# Side-chain changes in a minibinder for a HIT domain-containing protein

The target is a HIT domain-containing protein.

Target sequence: MSDCIFCKIVAGEIPGFKVYEDQETLAFLDVMPRSRGMCIVVPKKHYHRFDEDMDTSSKAFDAAIVVAEKIQRSLNPLAIFFSVLEAQVPHFHVRVYPAYQDSIPLIENKPMEVDQKQLMSLAEKIRSVEVGWKRKERVVEVVREVKAEKPAEEPRKTSGSSWAKRMEDLA

Starting minibinder sequence: GERVVDVLIEYLKEAKERLKEDELVLLIMPAKGIDVEKVKEKYKDYPNIRVQRKGEYIRIMVGEKPEKYLNQ

The predicted pose of the binder on its target:
């Protein structure tokens, strides 16, 4: 917690080049990026793995998709990739990688040196893109289904949609 | 476990829709604790979903033209 670099950025103890923030999630530029505009998306709550808090993790992925769209519209990459890796910082995070070549930046690129002025300019460019926050209902349904499911899947259920209620009536 | 992959696939589908990409959205995650063959079997009949193990990691690909990235 107090020794976690992502927690320190969330708390404002260390400056971050922020591109997105809501009540539960913060996103900022990676300062040793594998590609220009690579971002890190973290829940403000400290935990290590995706499945330790599925609801909070899903909201971080919502934010990661918003950040990806901001990057696409401002930096025009060829593709956008994600990773959920645990090795260096024990705080759950999603990395968002713009690709400017037909290659996977995490695998093919060395970390870049980027100065502070470039990071500030890039963060402003990404942050300034307005992206709507939608699809909460679809996400809620999927998380609920997965949390409720067994491996040998029974007919999936428990969504809040009118379609799901109709399926219940037919059973 | 494997159920995390199902959640991530749904997020990658949403990402593909929002990003207006005609090609592919890809995610890399650790393979530890995941029965990759079980996941691959579950998604084998979904032509736009590919799950691939590379050493200690899994790649999840949603979209078209995954061949660019299969050998990287």
């Amino acid at each position: 917690m107090s020794d976690c670099i992502f927690c320190k950025i969330v708390a404002g103890e260390i400056p971050g080049f922020k591109v997105y923030e809501d009540q539960e999630t913060l996103a900022f530029l990676d300062v040793m990026p594998r590609s220009r505009g690579m971002c890190i998306v973290v829940p403000k709550k400290h935990y290590h793995r995706f499945d330790e808090d599925m609801d909070t993790s899903s909201k971080a992925f919502d934010a990661a998709i918003v950040v990806a769209e901001k990057i696409q519209r401002s930096l025009n990459p060829l593709a956008i990739f994600f990773s959920v890796l645990e090795a260096q910082v024990p705080h759950f995070h999603v990395r968002v990688y713009p690709a400017y070549q037909d290659s996977i930046p995490l695998i093919e690129n060395k970390p870049m040196e980027v100065d502070q002025k470039q990071l500030m300019s890039l963060a402003e460019k990404i942050r300034s893109v307005e992206v709507g926050w939608k699809r909460k209902e679809r996400v809620v349904e999927v998380v609920r289904e997965v949390k409720a499911e067994k491996p040998a899947e029974e007919p999936r259920k428990t969504s809040g949609s009118s379609w799901a209620k109709r399926m219940e009536d037919l059973a | 476990g494997e159920r995390v992959v199902d959640v991530l696939i749904e997020y990658l589908k949403e990402a593909k829709e929002r990003l207006k990409e005609d090609e592919l959205v890809l995610l890399i995650m650790p393979a530890k604790g995941i029965d990759v063959e079980k996941v691959k079997e579950k998604y084998k009949d979904y032509p736009n979903i590919r799950v691939q193990r590379k050493g200690e990691y899994i790649r999840i690909m949603v979209g078209e033209k995954p061949e660019k990235y299969l050998n990287q």

All structures and effects on binding described here come from computation, and none has been measured experimentally.

## A15S

Predicted affinity is far lower with A15S than in the starting design, which remains the baseline. Ala15, in the binder's first helix, rests against target Ile65 and Phe82. Serine probably puts a hydroxyl into this nonpolar patch without a hydrogen-bonding partner, but the variant's placement is too uncertain to assign contacts.

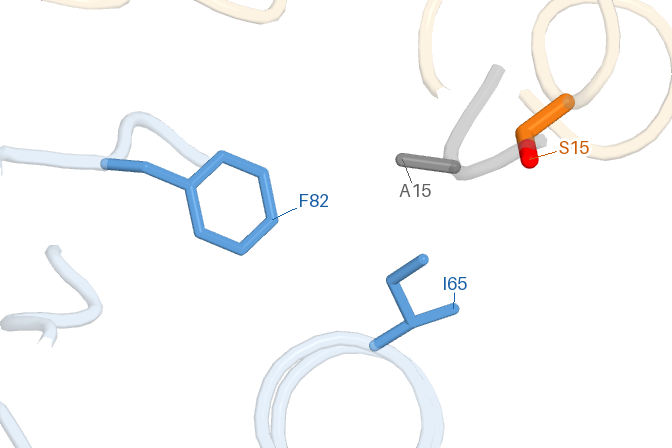
A15S overlaid on the earlier pose, with the old side chain in gray, the new one in orange, and target Ile65 and Phe82 in blue. Dashes in these pictures mark polar contacts in a single prediction; some don't hold up in repeat predictions, and the text doesn't count them.

## K13L/D22V

K13L/D22V is predicted to improve binding and becomes the baseline. In a binder loop, Asp22 has no stable partner, whereas Val22 lies against target Gln72, Ala79 and Ile80 and hydrogen-bonds to that glutamine through its backbone. Binder position 13 merely loses a glancing contact with target Arg138.

The binder shifts, bringing its Glu21 to target Gln72 and its Arg18 to target Trp133, while releasing target Val142 and Val146. Nonpolar packing by valine is a plausible source of the gain, although neither mutation is tested alone.

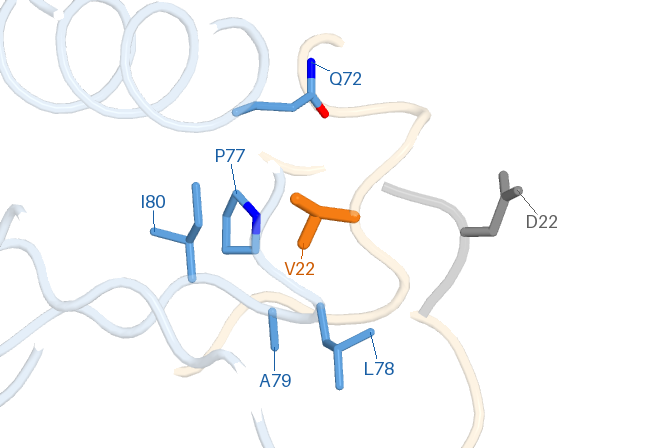
D22V beside target Gln72, Ala79 and Ile80, with the old binder overlaid on the new pose.

## Y11E

Predicted affinity is higher with Y11E, and the mutation is carried forward. On the binder helix, Tyr11 hydrogen-bonds to target Ser58 and contacts Phe61, Arg138, Trp163 and Met167. In an adjusted pose, Glu11 keeps the Phe61 contact and forms a salt bridge with Arg138, though it lies near the like charge of target Asp62. The ion pair and new packing elsewhere, including binder Val4 against target Met54, appear to outweigh that repulsion and the loss of the ring.

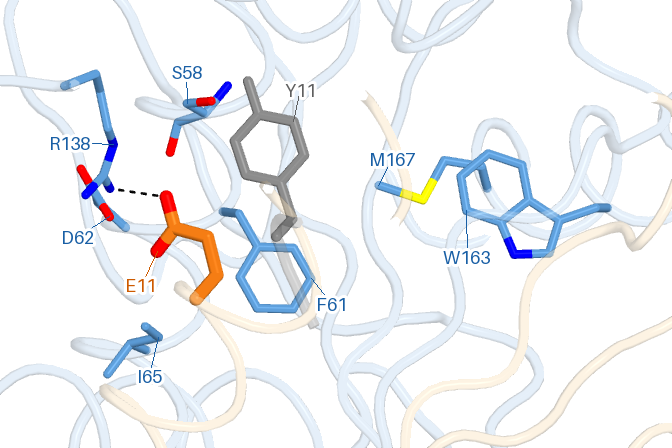
Y11E among target Ser58, Phe61, Asp62 and Arg138.

## K68H

K68H leaves predicted affinity essentially unchanged and is not adopted. Lys68, in a binder loop, forms a salt bridge with target Asp102, which the shorter, mostly neutral histidine only grazes after the binder shifts. The ion pair seems to contribute little, as is common where water competes for both charges.

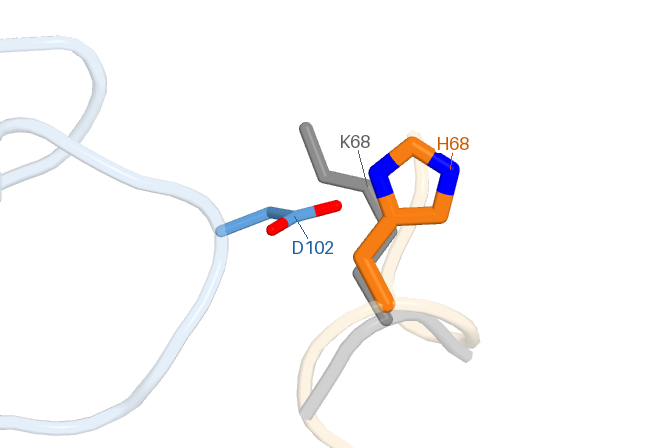
K68H near target Asp102, with the old binder overlaid on the new pose.

## L27D

The L27D mutation is expected to reduce affinity, so the baseline keeps leucine. From the binder's first strand, Leu27 reaches target Phe61, Phe82, Ser83 and Val84. Asp27 offers backbone hydrogen bonds to Phe82 and Val84 without that packing. The repositioned binder also gains backbone bonds to target Ile80, but its helix loses contacts with target Phe50, Ile65 and Phe82. Extra strand pairing apparently cannot compensate for a carboxylate facing a hydrophobic surface.

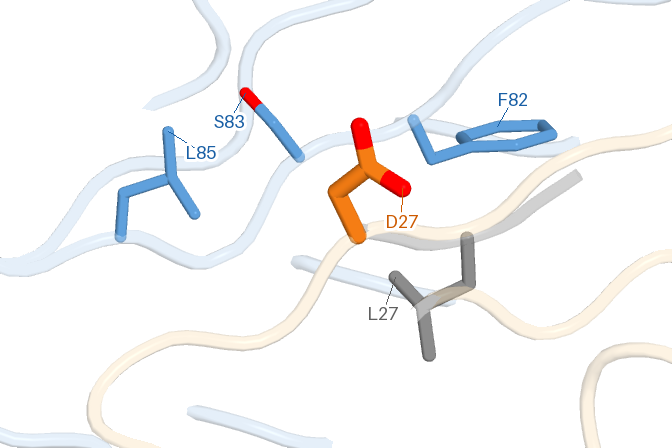
L27D with target Phe82, Ser83 and Leu85, the old binder superimposed on the new pose.

## L26G

L26G is expected to enhance affinity and joins the baseline. Leu26, in the binder's first strand, touches target Phe81 while its backbone pairs with target Ile80 and Phe82. Glycine preserves the pairing and gives up the side-chain contact.

As the pose adjusts, binder Leu24 takes up Phe81 and binder Arg59 reaches target Ile107, although some packing against target Phe82 and Ile104 is lost. Removing bulk may let the surrounding residues settle more favorably.

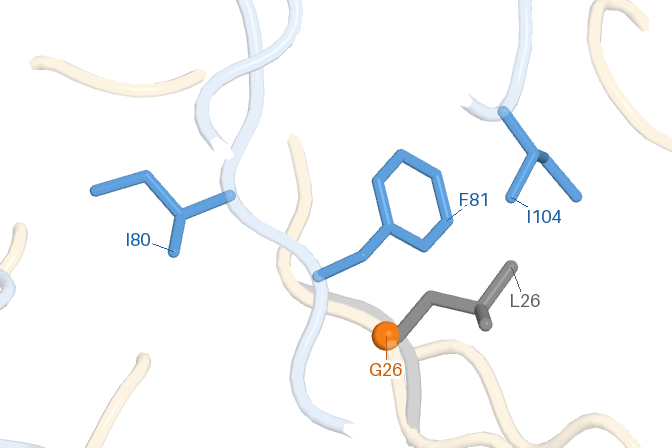
L26G alongside target Ile80, Phe81 and Ile104.

## M29D/Y57W

M29D/Y57W is predicted to impair binding severely and is set aside. Met29, in the binder's first strand, lightly touches target Val84 and Leu85. The variant docks differently, with Asp29 skimming target Leu78. Position 57, in the binder's third strand, has no persistent contact as either tyrosine or tryptophan. These sparse contacts do not explain the loss, and the effects of added charge and added bulk cannot be separated.

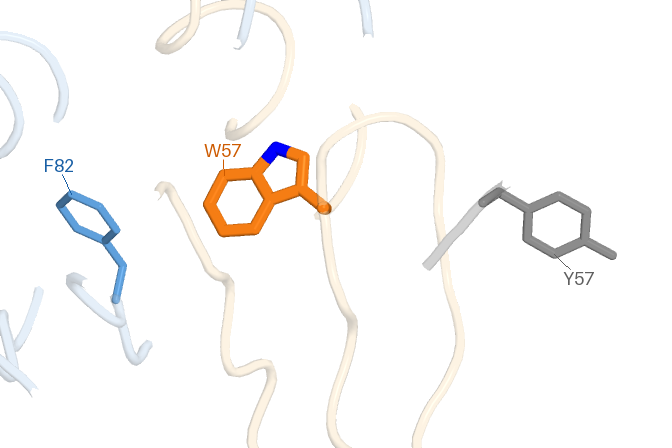
Y57W and target Phe82, with the old binder overlaid on the new pose.

## P30A

With P30A, predicted affinity is about the same, and the baseline stands. Pro30, in the binder's first strand, leans on target Leu85, whereas alanine only brushes Val84 and Leu85. Binder Glu14 meanwhile gains contact with target Trp133. The proline ring appears dispensable.

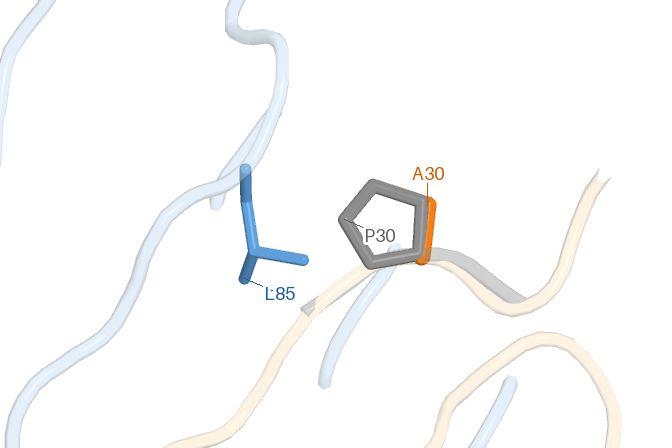
P30A beside target Leu85, the old binder superimposed on the new pose.

## I28L/R59V

The I28L/R59V variant has little effect on predicted binding and is not retained. Like Ile28, binder Leu28 pairs its backbone with target Phe82 and Val84 and touches Leu106, but it trades target Leu85 for Phe81, Ser83, Ile104 and Ile107. In the binder's third strand, replacing Arg59 with valine removes contact with Ile107 and leaves little with Ile104. Binder Gln72 also loses its hydrogen bonds in the shifted pose, so gains and losses may cancel.

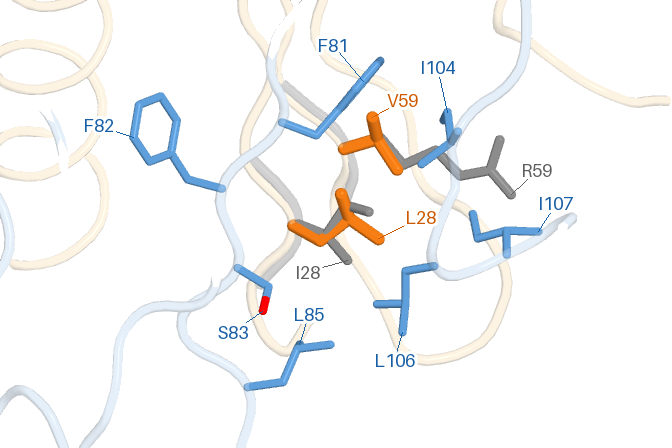
I28L/R59V near target Phe81, Ile104, Leu106 and Ile107, with the old binder overlaid on the new pose.

## E11M

E11M is predicted to bind about as well as the baseline, which keeps Glu11. Methionine lies against target Ser58 and Phe61, giving up both the salt bridge to target Arg138 and the unfavorable approach to Asp62. Binder Glu14, one helical turn away, acquires those same charge interactions, which may explain the even result.

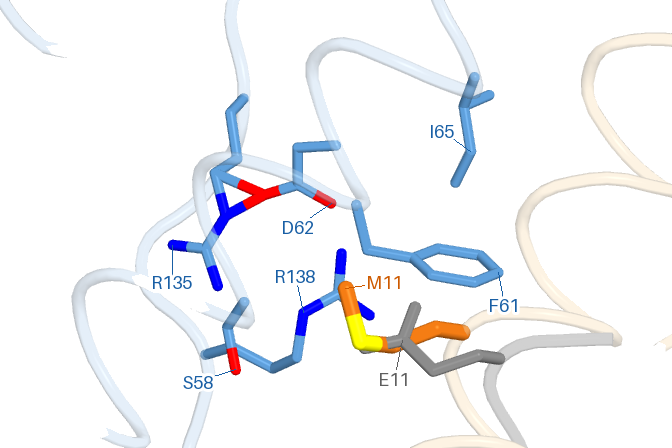
E11M among target Ser58, Phe61, Asp62 and Arg138.

## L27V/Y57I

Predicted affinity holds steady with L27V/Y57I, and neither mutation is kept. Binder Val27 retains leucine's contacts with target Phe61 and Phe82 but falls short of Ser83 and Val84, which binder Ile28 and Leu8 respectively pick up. Binder Ile57 reaches target Leu85, as tyrosine does not. Set beside L27D, this suggests that nonpolar character matters more at position 27 than exact size, although Ile57 could mask a cost.

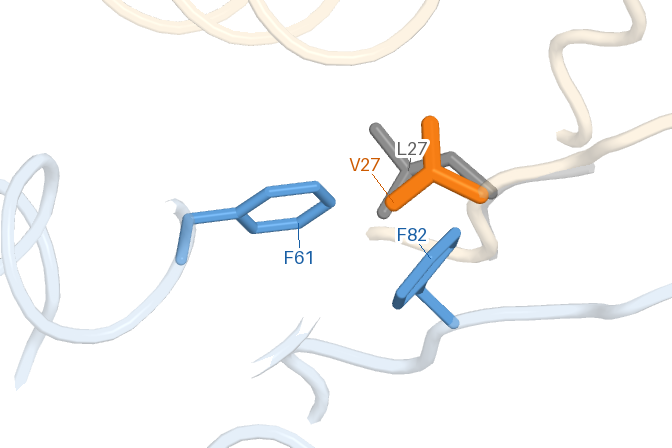
L27V against target Phe61 and Phe82, the old binder superimposed on the new pose.

## V4M/I28M

V4M/I28M makes no appreciable difference to predicted affinity, leaving the baseline in place. In the binder helix, Met4 keeps valine's contact with target Phe50 and exchanges Met54 for Asp51. Binder Met28 preserves isoleucine's backbone bonds and packing and adds target Ser83, while the shift in pose separates binder Arg59 from target Ile107. Both sites seem to accommodate a flexible hydrophobic chain, at least in combination.

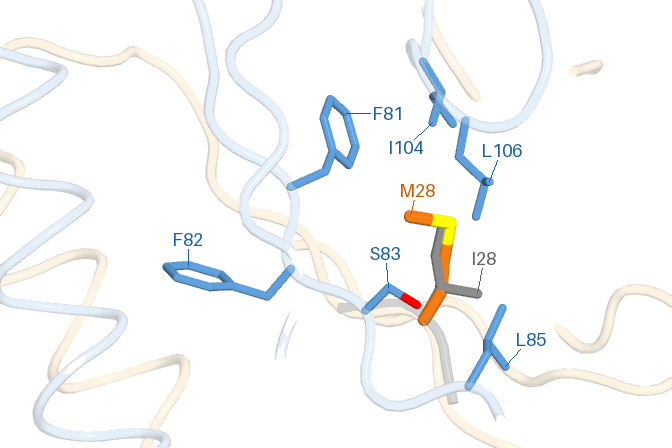
I28M near target Ser83, Leu85 and Leu106, with the old binder overlaid on the new pose.

## L19H/K20Q

L19H/K20Q is expected to reduce affinity sharply and is not carried forward. Leu19, in the loop after the binder helix, nestles against target Ala68, Glu69 and Gln72. His19 instead hydrogen-bonds to target Glu108, and binder position 20 loses its faint contact with target Gln72. The shift also parts binder Ala15 from target Phe82 and binder Glu21 from target Gln72. Loss of the leucine may unseat this region, but the pair does not isolate it.

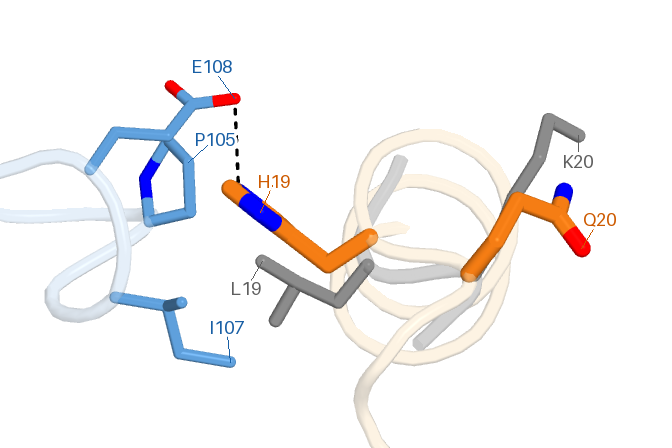
L19H/K20Q with target Pro105, Ile107 and Glu108, the old binder superimposed on the new pose.

## L19Y

Predicted affinity is much lower with L19Y, and Leu19 stays. The binder adopts another pose, in which Tyr19 meets target Ile107 rather than the helical patch of Ala68, Glu69 and Gln72. This single mutation establishes that position 19 is sensitive in the predictions. Together with the histidine variant, it suggests that the patch suits an aliphatic side chain better than a rigid ring bearing polar atoms.

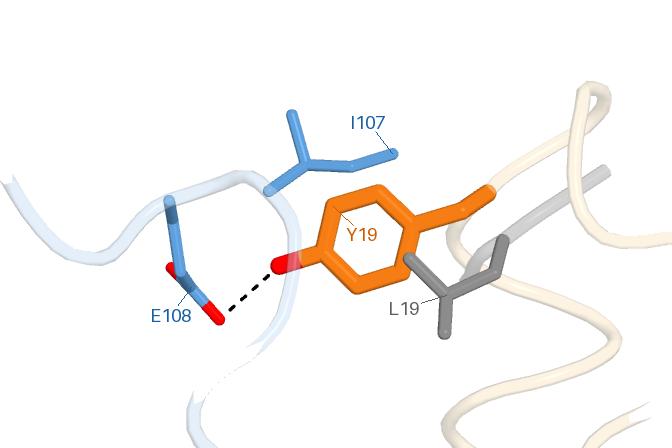
L19Y near target Ile107 and Glu108, with the old binder overlaid on the new pose.

## E23V/Y57L

E23V/Y57L is predicted to impair binding, so the baseline is unchanged. In the binder loop, Val23 keeps the backbone bond to target Leu78 and removes a negative charge near target Asp102. Binder Leu57 makes marginal contact with target Leu85, where tyrosine makes no steady one.

The pose moves, however, and contacts from binder Arg59, Lys68 and Tyr69 to target Ile107, Asp102 and Ser103, respectively, are lost. Collectively these losses may outweigh the relief of repulsion, though neither mutation can be blamed alone.

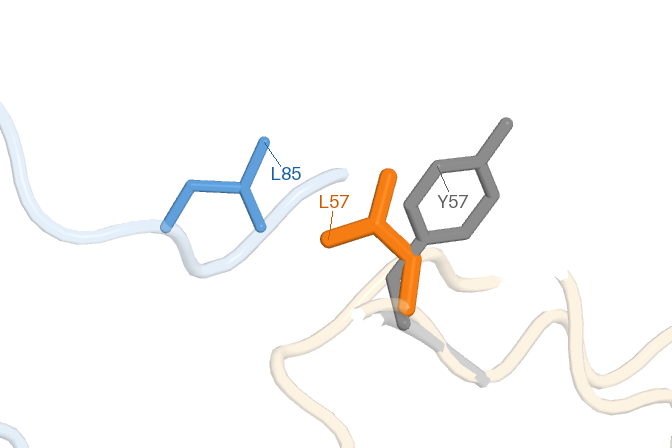
Y57L beside target Leu85, the old binder superimposed on the new pose.

## Q72H

For Q72H, predicted affinity is comparable to the baseline's, and the mutation is not adopted. The binder's terminal Gln72 hydrogen-bonds to the backbone of target Asp102 and Ile104. Histidine bonds to target Glu108 instead, and a shift brings binder Leu8 to target Val84 and binder Tyr69 to target Ala79. The two arrangements seem to be of similar value.

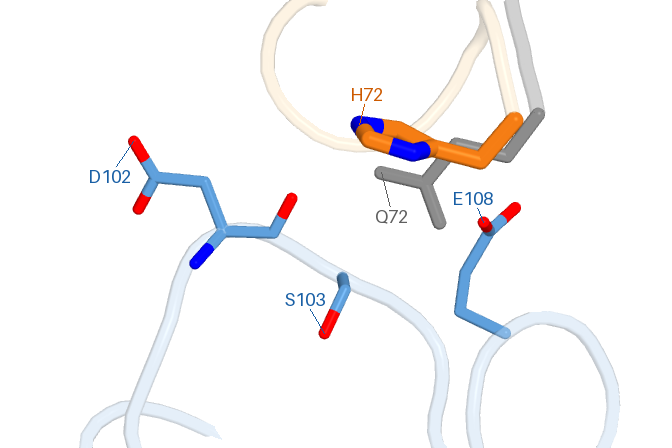
Q72H near target Asp102, Ser103 and Glu108, with the old binder overlaid on the new pose.

## The resulting design

The best design of the series carries Y11E/K13L/D22V/L26G. Its predicted affinity is far higher than that of the starting design, and its interface is modelled with confidence.

Final sequence: GERVVDVLIEELLEAKERLKEVELVGLIMPAKGIDVEKVKEKYKDYPNIRVQRKGEYIRIMVGEKPEKYLNQ

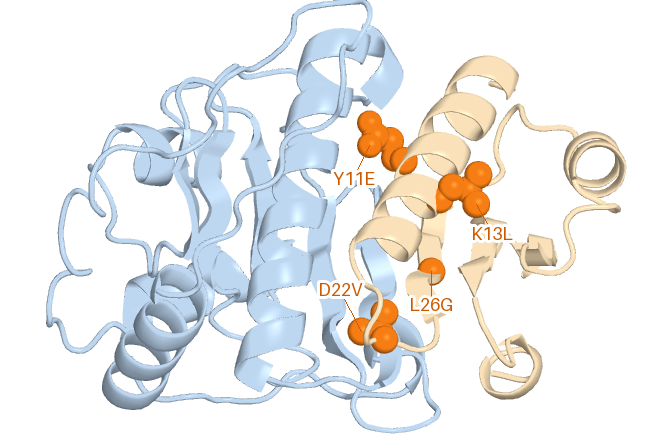
The whole final complex, with the target in pale blue, the binder in pale orange and the side chains that differ from the start as orange spheres.

## What this target wants from a binder

The predictions favor a binder strand that pairs with the target backbone from Leu78 to Val84, beside a helix covering target Phe50, Phe61, Ile65 and Phe82. The preferred side chains are largely nonpolar: a small alanine at binder position 15, leucine at 19, valine at 22 (tested only alongside Leu13), and hydrophobic residues at 27 and 28. Glycine is preferred to leucine at 26. At 11, glutamate is favored over tyrosine, and methionine does about as well as glutamate, with an acidic binder residue reaching target Arg138 in either case.

Binder positions 4, 28, 30, 59, 68 and 72 accept the substitutions tried, some only as pairs, without predicted gain. The changes to avoid, by these predictions, are a hydroxyl at 15, a polar ring at 19 and a carboxylate at 27, along with the combinations M29D/Y57W and E23V/Y57L.